The target was the T6SS transcription factor RovC-like DNA binding domain-containing protein from Mesorhizobium.

Target sequence: MEYRAVTKVTTKPGIKEEVPWSDSLTTYDKQHFTTYMRLLDAAADDASREEIAQGILGIDPVQEPERAQKAVRSHLDRANWMVTTGYKEVTTGYKELFAG

Starting nanobody, numbered sequentially along its chain: QLQLQESGPGLVKPSETLSLTCTVSGGSSNIGLLRLGWIRQPPGKGLEWIGHILGGGFTIYNPSLENRVTISVDTSKNQFSLKLSSVTAADTAVYYCARVQFGDGGGIYIAYRGQGTLVTVSS

This is the structural model for those sequences.
């Protein structure tokens, strides 16, 4: 498949179908911090799974419906963990962004 | 559509605690999932972030204020609050509660805010 940004965005490089899970922040978490925050914001606005997949994860939900559903679920689960359980590690990086 | 309304005393004495409440209506029933925060504007100056909730009950504060500030949420009342301790005249400002969101480039922007309430710190 040929990539073209003819009309719009936006396959995000490195988006996995299943988020690597750990009891601590992973390299994947650090690389996708903003993606997680945008996912939480969209979920709070009752965005559909298809809207989140396309607009945030860069997965076409028509072309790859199973991948879109799995990716949205796993990323939302991880994002919720980060802001409930893993927030101490997120807080350090986030304070630098907020201050800056 | 989401609406935010600040309430609380407009006058606070030096060394005391400034306490404000924001009531959230017209939106999601679980305000604990919203990224809600407080900002202020001292007279004749620009906006200054105070802090915000990062979903799930996790809170980020402006480092210049973090030792004096507490933001908390009461989801049963659809309210969240600001407490700023040990105030001085420098804390006189219009205070706003706000819904904020992350943008595609990683920046944070104000999606909605209240009308604001003036709090004066004076003897």
């Amino acid at each position: 498949m040929e990539y073209r940004a003819v009309t719009k965005v936006t396959t995000k490089p490195g988006i996995k179908e299943e988020v690597p899970w750990s009891d601590s922040l992973t390299t994947y978490d650090k690389q996708h911090f903003t993606t997680y925050m945008r996912l939480l914001d969209a979920a709070a606005d009752d965005a559909s799974r298809e809207e989140i997949a396309q607009g945030i994860l860069g997965i076409d939900p028509v072309q790859e419906p199973e991948r879109a559903q799995k990716a949205v679920r796993s990323h939302l689960d991880r994002a919720n963990w980060m802001v409930t359980t893993g927030y101490k590690e997120v807080t350090t990086g986030y304070k630098e962004l907020f201050a800056g | 559509q989401l609406q935010l309304q600040e309430s609380g005393p407009g006058l606070v004495k030096p060394s005391e605690t400034l306490s404000l409440t924001c009531t959230v209506s017209g939106g999601s029933s679980n305000i604990g999932l919203l990224r809600l925060g407080w900002i202020r504007q001292p007279p004749g100056k620009g906006l200054e972030w105070i802090g915000h909730i990062l979903g799930g009950g996790f809170t980020i504060y402006n480092p210049s204020l973090e030792n004096r500030v507490t933001i908390s949420v009461d989801t049963s009342k659809n309210q969240f609050s600001l407490k700023l301790s040990s105030v001085t005249a420098a804390d006189t400002a219009v205070y706003y509660c706000a819904r904020v969101q992350f943008g595609d480039g990683g920046g944070i922007y104000i999606a909605y805010r209240g009308q604001g309430t003036l709090v004066t710190v004076s003897s």

All structures and effects on binding described here were computed predictions, not laboratory measurements.

## Candidate 1: G57R

G57R replaced a CDR2 glycine that had no stable target contact. Per the model, it probably enhanced recognition, and the candidate became the reference. R57 lay against target Y87, which binder F58 no longer touched. Arginine's long side chain plausibly suited the aromatic face, though nearby contacts also rearranged.

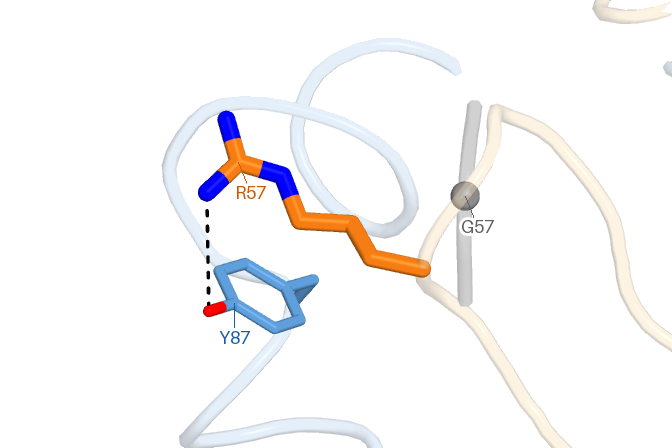
G57R beside target Y87, with the old binder laid onto the new pose (old side chain gray, new orange, target residues blue). Here and below, any dashes link polar atoms that lie close in one sampled model; only those that persist from model to model count as bonds in the text.

## Candidate 2: R35H, F102V

In CDR1, R35 touched target M37, hydrogen-bonded to its backbone and formed a salt bridge with target D41. In CDR3, F102 contacted target F33 and M37, and its backbone hydrogen-bonded to D41. The replacements seemed to hurt predicted binding badly. No reliable pose emerged; both shorter side chains may have fallen short of their partners.

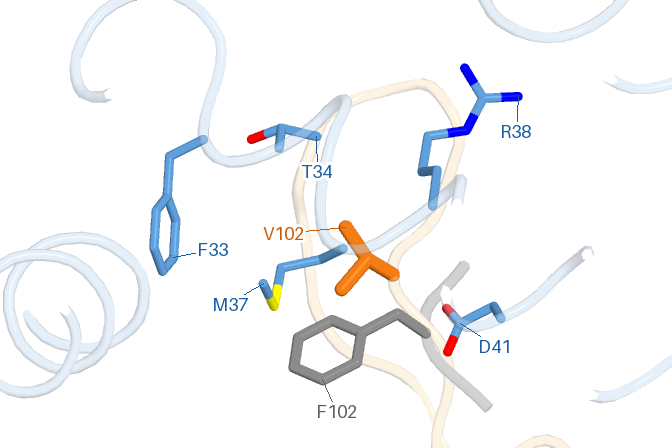
F102V with target F33, T34, M37, R38 and D41.

## Candidate 3: Q101L, F102W

Binder Q101 rested on target D41 and hydrogen-bonded to D45, while its neighbor F102 covered target F33 and M37. The replacements rendered the binder more potent in the prediction, and both entered the reference. L101 stayed against D41 but lost the D45 bond. W102 kept the phenylalanine's contacts, added target T34, R38 and Y94, and hydrogen-bonded to T34. The larger ring could explain the gain, but neither replacement was tested alone.

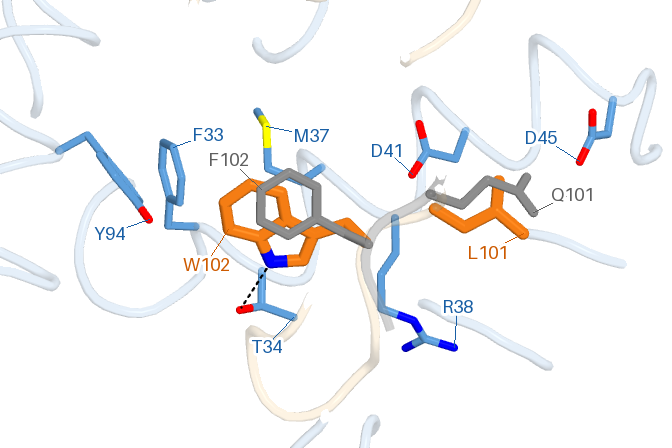
F102W and Q101L with target F33, T34, M37, R38, D41, D45 and Y94.

## Candidate 4: R35N

R35N replaced the arginine bonded to target M37 and D41. The model suggested severely impaired recognition. N35 only grazed D41, and binder W102 lost target T34. Asparagine, short and neutral, probably could not span both of the arginine's partners.

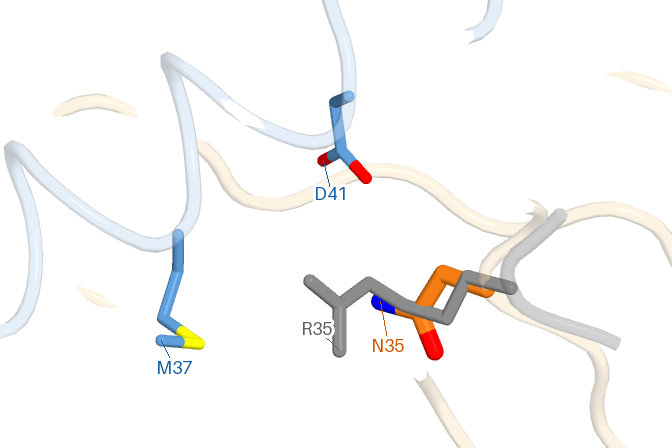
R35N with target M37 and D41.

## Candidate 5: L34Y, V100L

L34 in CDR1 only brushed target A44, as V100 in CDR3 did target D41. The pair seemed to help predicted binding and was carried into the reference. Y34 settled against A44, L100 stayed marginal, and binder R99 regained a hydrogen bond to the D41 backbone. The ring may have covered the small alanine better, though the two contributions could not be separated.

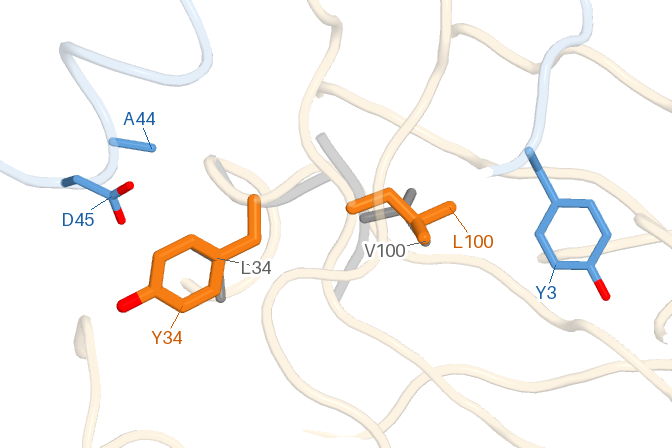
L34Y and V100L with target Y3, A44 and D45.

## Candidate 6: L54Y, I110W

L54 in CDR2 sat against target L40 and V83; I110 in CDR3 had no lasting contact. The replacements left the binder far less potent in the model. Y54 kept both partners and W110 reached target M1, but binder R99 lost its bond to target D41. Tyrosine may have been too bulky, although the contacts did not explain so large a loss.

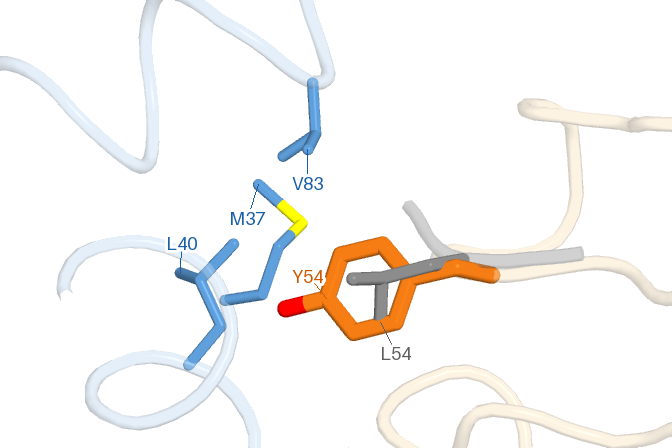
L54Y with target M37, L40 and V83.

## Candidate 7: L54V, I108S

This candidate changed binder L54, against target L40 and V83, and binder I108, whose backbone hydrogen-bonded to that of target Y3. Per the model, recognition probably suffered greatly. The pose shifted: V54 retained only V83, S108 disengaged, and binder R35 lost its bonds to target M37 and D41. Valine may have been too short, though serine could also have unsettled CDR3.

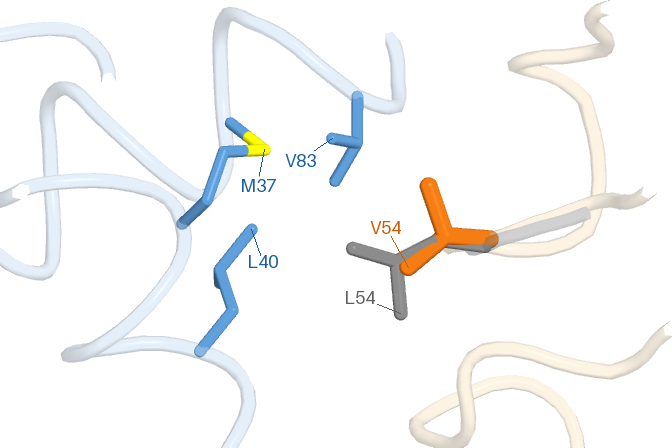
L54V with target M37, L40 and V83.

## Candidate 8: R99Y, G106T

In CDR3, R99 formed a salt bridge with target D45 and hydrogen-bonded to the D41 backbone, while G106 skimmed target T34. The replacements appeared to hurt computed binding severely. The model could not place the binder confidently. Losing the positive charge opposite D45 was a plausible cause, but was not isolated.

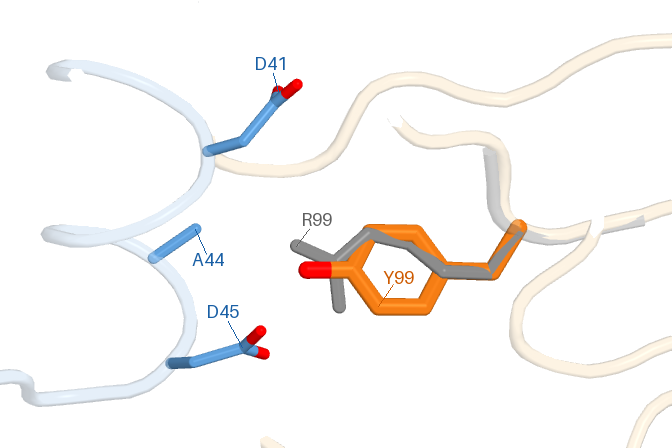
R99Y, laid onto the earlier design's pose, with target D41, A44 and D45.

## Candidate 9: I60M, L100K

I60 in CDR2 leaned on target Y94, and binder L100 scarcely reached target D41. The pair made the binder's predicted potency far lower. M60 added target F33, and K100 met D41 and formed a salt bridge with target D45. However, the pose shifted, and binder R35 and W102 lost their hydrogen bonds to target M37 and D41, respectively. The new contacts apparently displaced more useful ones.

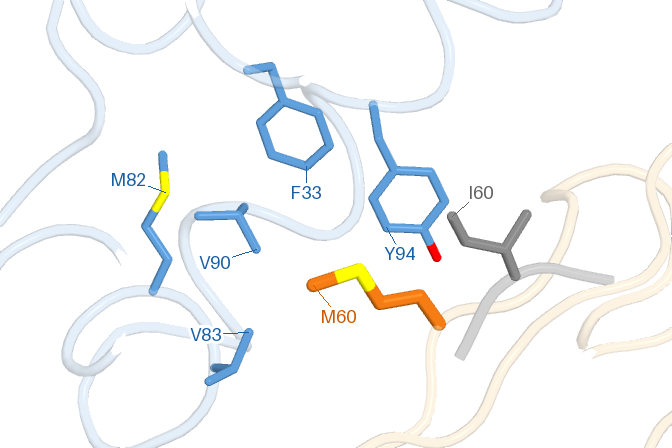
I60M with target F33, M82, V83, V90 and Y94.

## Candidate 10: L54N

L54N put a polar amide where leucine had met target L40 and V83. According to the model, it probably impaired recognition sharply. N54 hydrogen-bonded to target Y94 instead, the pose moved, and binder R57 left target Y87. Since the two side chains are similar in size, this patch likely needed a nonpolar partner.

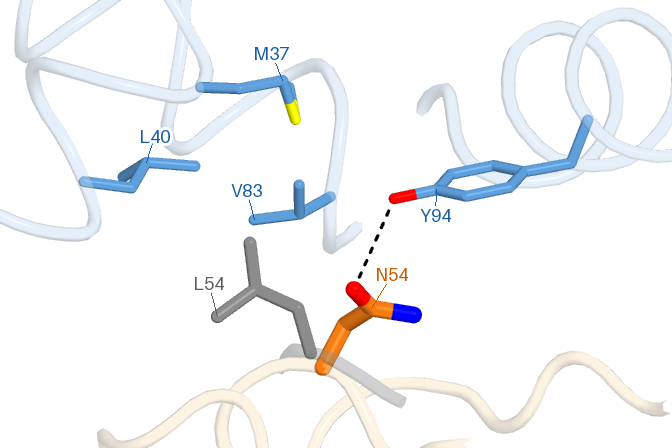
L54N with target M37, L40, V83 and Y94.

## Candidate 11: R35F, D104L

Binder R35 held target M37 and D41, and D104 in CDR3 lay against target R38. Replacing both seemed very harmful to modelled binding. No trustworthy pose resulted. Each replacement removed a charge facing an opposite one, so either could have contributed.

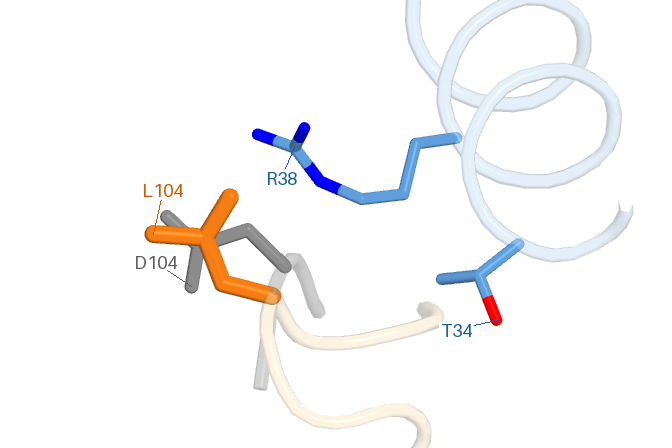
D104L with target T34 and R38.

## Candidate 12: Y109F

Y109F removed the hydroxyl from a CDR3 tyrosine touching target E2. The binder was predicted to be about as potent as before, and the reference stood. The pose shifted and F109 found no regular partner, suggesting that the E2 contact mattered little.

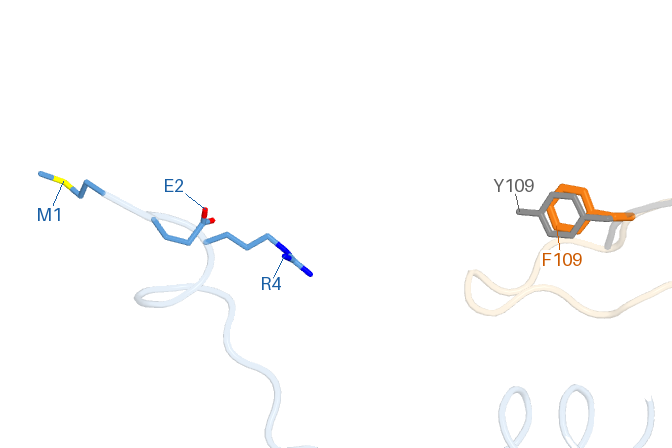
Y109F with target M1, E2 and R4.

## Candidate 13: W102M, G103S

Binder W102 covered target F33, T34 and M37, while binder G103 lightly touched target T34 and R38. Per the model, the pair probably impaired recognition. M102 kept T34, M37 and its backbone bond to target D41 but lost F33; S103 hydrogen-bonded to target E2. Lost aromatic packing or reduced loop flexibility may have outweighed that new bond.

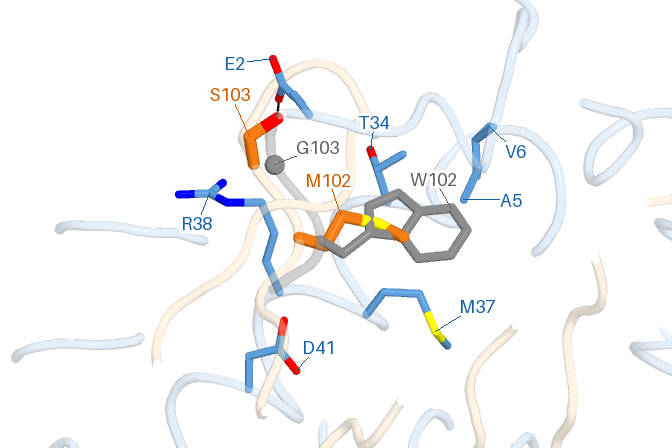
W102M and G103S with target E2, T34, M37, R38 and D41.

## Candidate 14: R35K, I60V

These conservative replacements altered binder R35, bonded to target M37 and D41, and binder I60, against target Y94. They seemed to weaken predicted binding greatly. K35 preserved the salt bridge but lost M37, while V60 still touched Y94. Charge alone may not have substituted for arginine's branched hydrogen-bonding group, though valine's share remained unknown.

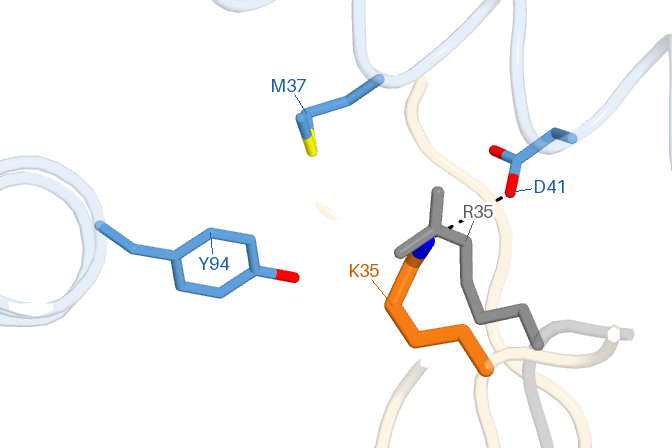
R35K with target M37, D41 and Y94.

## Candidate 15: I60Q, G103S

Binder I60 contacted target Y94, and binder G103 grazed target T34 and R38. The replacements rendered the modelled binder much less potent. Q60 traded Y94 for target F98, and S103 again bonded to target E2. A polar side chain may have suited the Y94 ring poorly, but the serine's effect was never isolated.

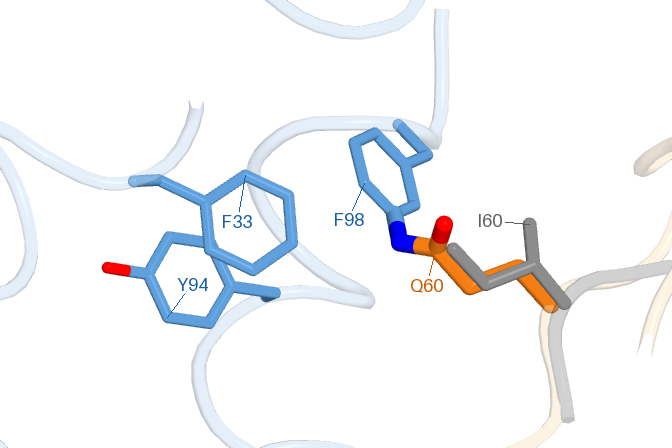
I60Q with target F33, Y94 and F98.

## Candidate 16: G106H

G106H replaced a CDR3 glycine in faint contact with target T34. The model indicated that recognition probably stayed intact, and the reference was unchanged. H106 made no persistent contact, so this position likely had room to spare.

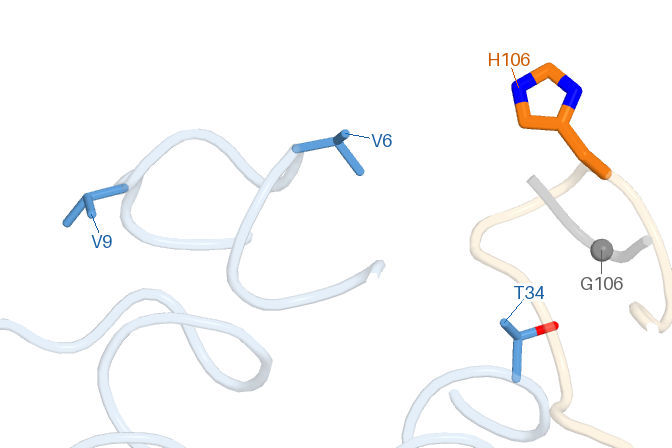
G106H with target V6, V9 and T34.

## Candidate 17: R35M, R99H

Binder R35 and R99 formed salt bridges with target D41 and D45, respectively, and both hydrogen-bonded to the target backbone. The replacements appeared to damage predicted binding heavily. No dependable pose was found, plausibly because methionine and a mostly neutral histidine left the acidic helix without charged partners.

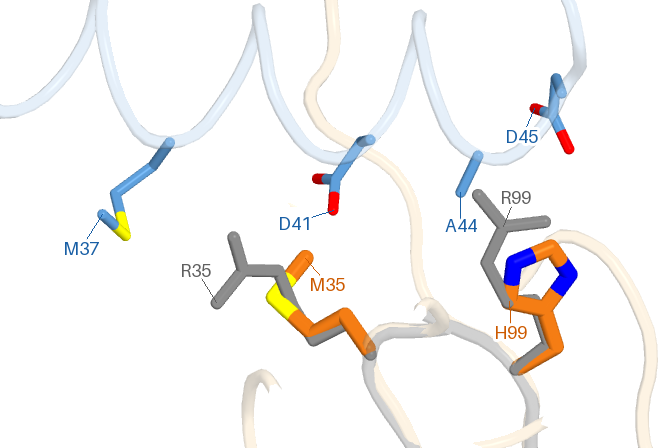
R35M and R99H, laid onto the earlier design's pose, with target M37, D41, A44 and D45.

## Candidate 18: R35Y

R35Y exchanged the arginine engaging target M37 and D41 for an aromatic residue. It rendered the binder far less potent in the prediction. Y35 merely brushed target D41 and F98, while binder L54 and I60 lost target L40 and Y94, respectively. A neutral ring apparently could not reproduce arginine's charge and bonding geometry.

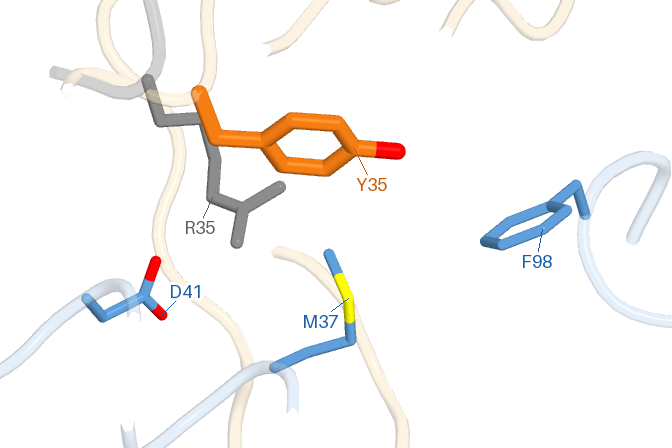
R35Y with target M37, D41 and F98.

## Overall ranking and target preferences

Candidate 5 ranked highest, carrying L34Y, G57R, V100L, Q101L and F102W. It was predicted to bind far better than the start, with a confidently modelled interface.

Final sequence: QLQLQESGPGLVKPSETLSLTCTVSGGSSNIGLYRLGWIRQPPGKGLEWIGHILGGRFTIYNPSLENRVTISVDTSKNQFSLKLSSVTAADTAVYYCARLLWGDGGGIYIAYRGQGTLVTVSS

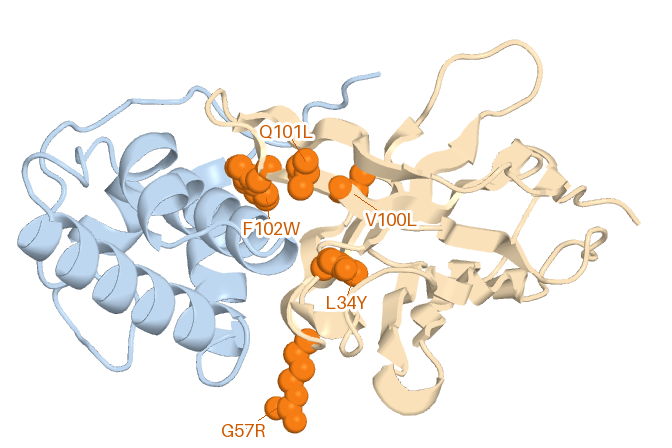
The whole final complex, with the target pale blue, the binder pale orange and side chains differing from the start as orange spheres.

The predictions favored arginines at binder positions 35 and 99, pairing with target D41 and D45 and bonding to the helix backbone. The evidence was firmest at 35, where single replacements were costly; 99 was only changed in pairs.

Around these charges, the model favored leucine at binder 54 against target L40 and V83, and arginine at binder 57 against target Y87. Paired replacements also supported, on the binder, Y34 over target A44, I60 against target Y94, L101 beside target D41, and the broad W102 ring across target F33, T34 and M37. Binder positions 106 and 109 tolerated the replacements tried.

The predictions argued against removing either of the acid-facing arginines, making 54 polar and, less certainly, resizing 54, altering 60 or adding contacts that pulled the binder away from its hydrogen bonds to target M37 and D41.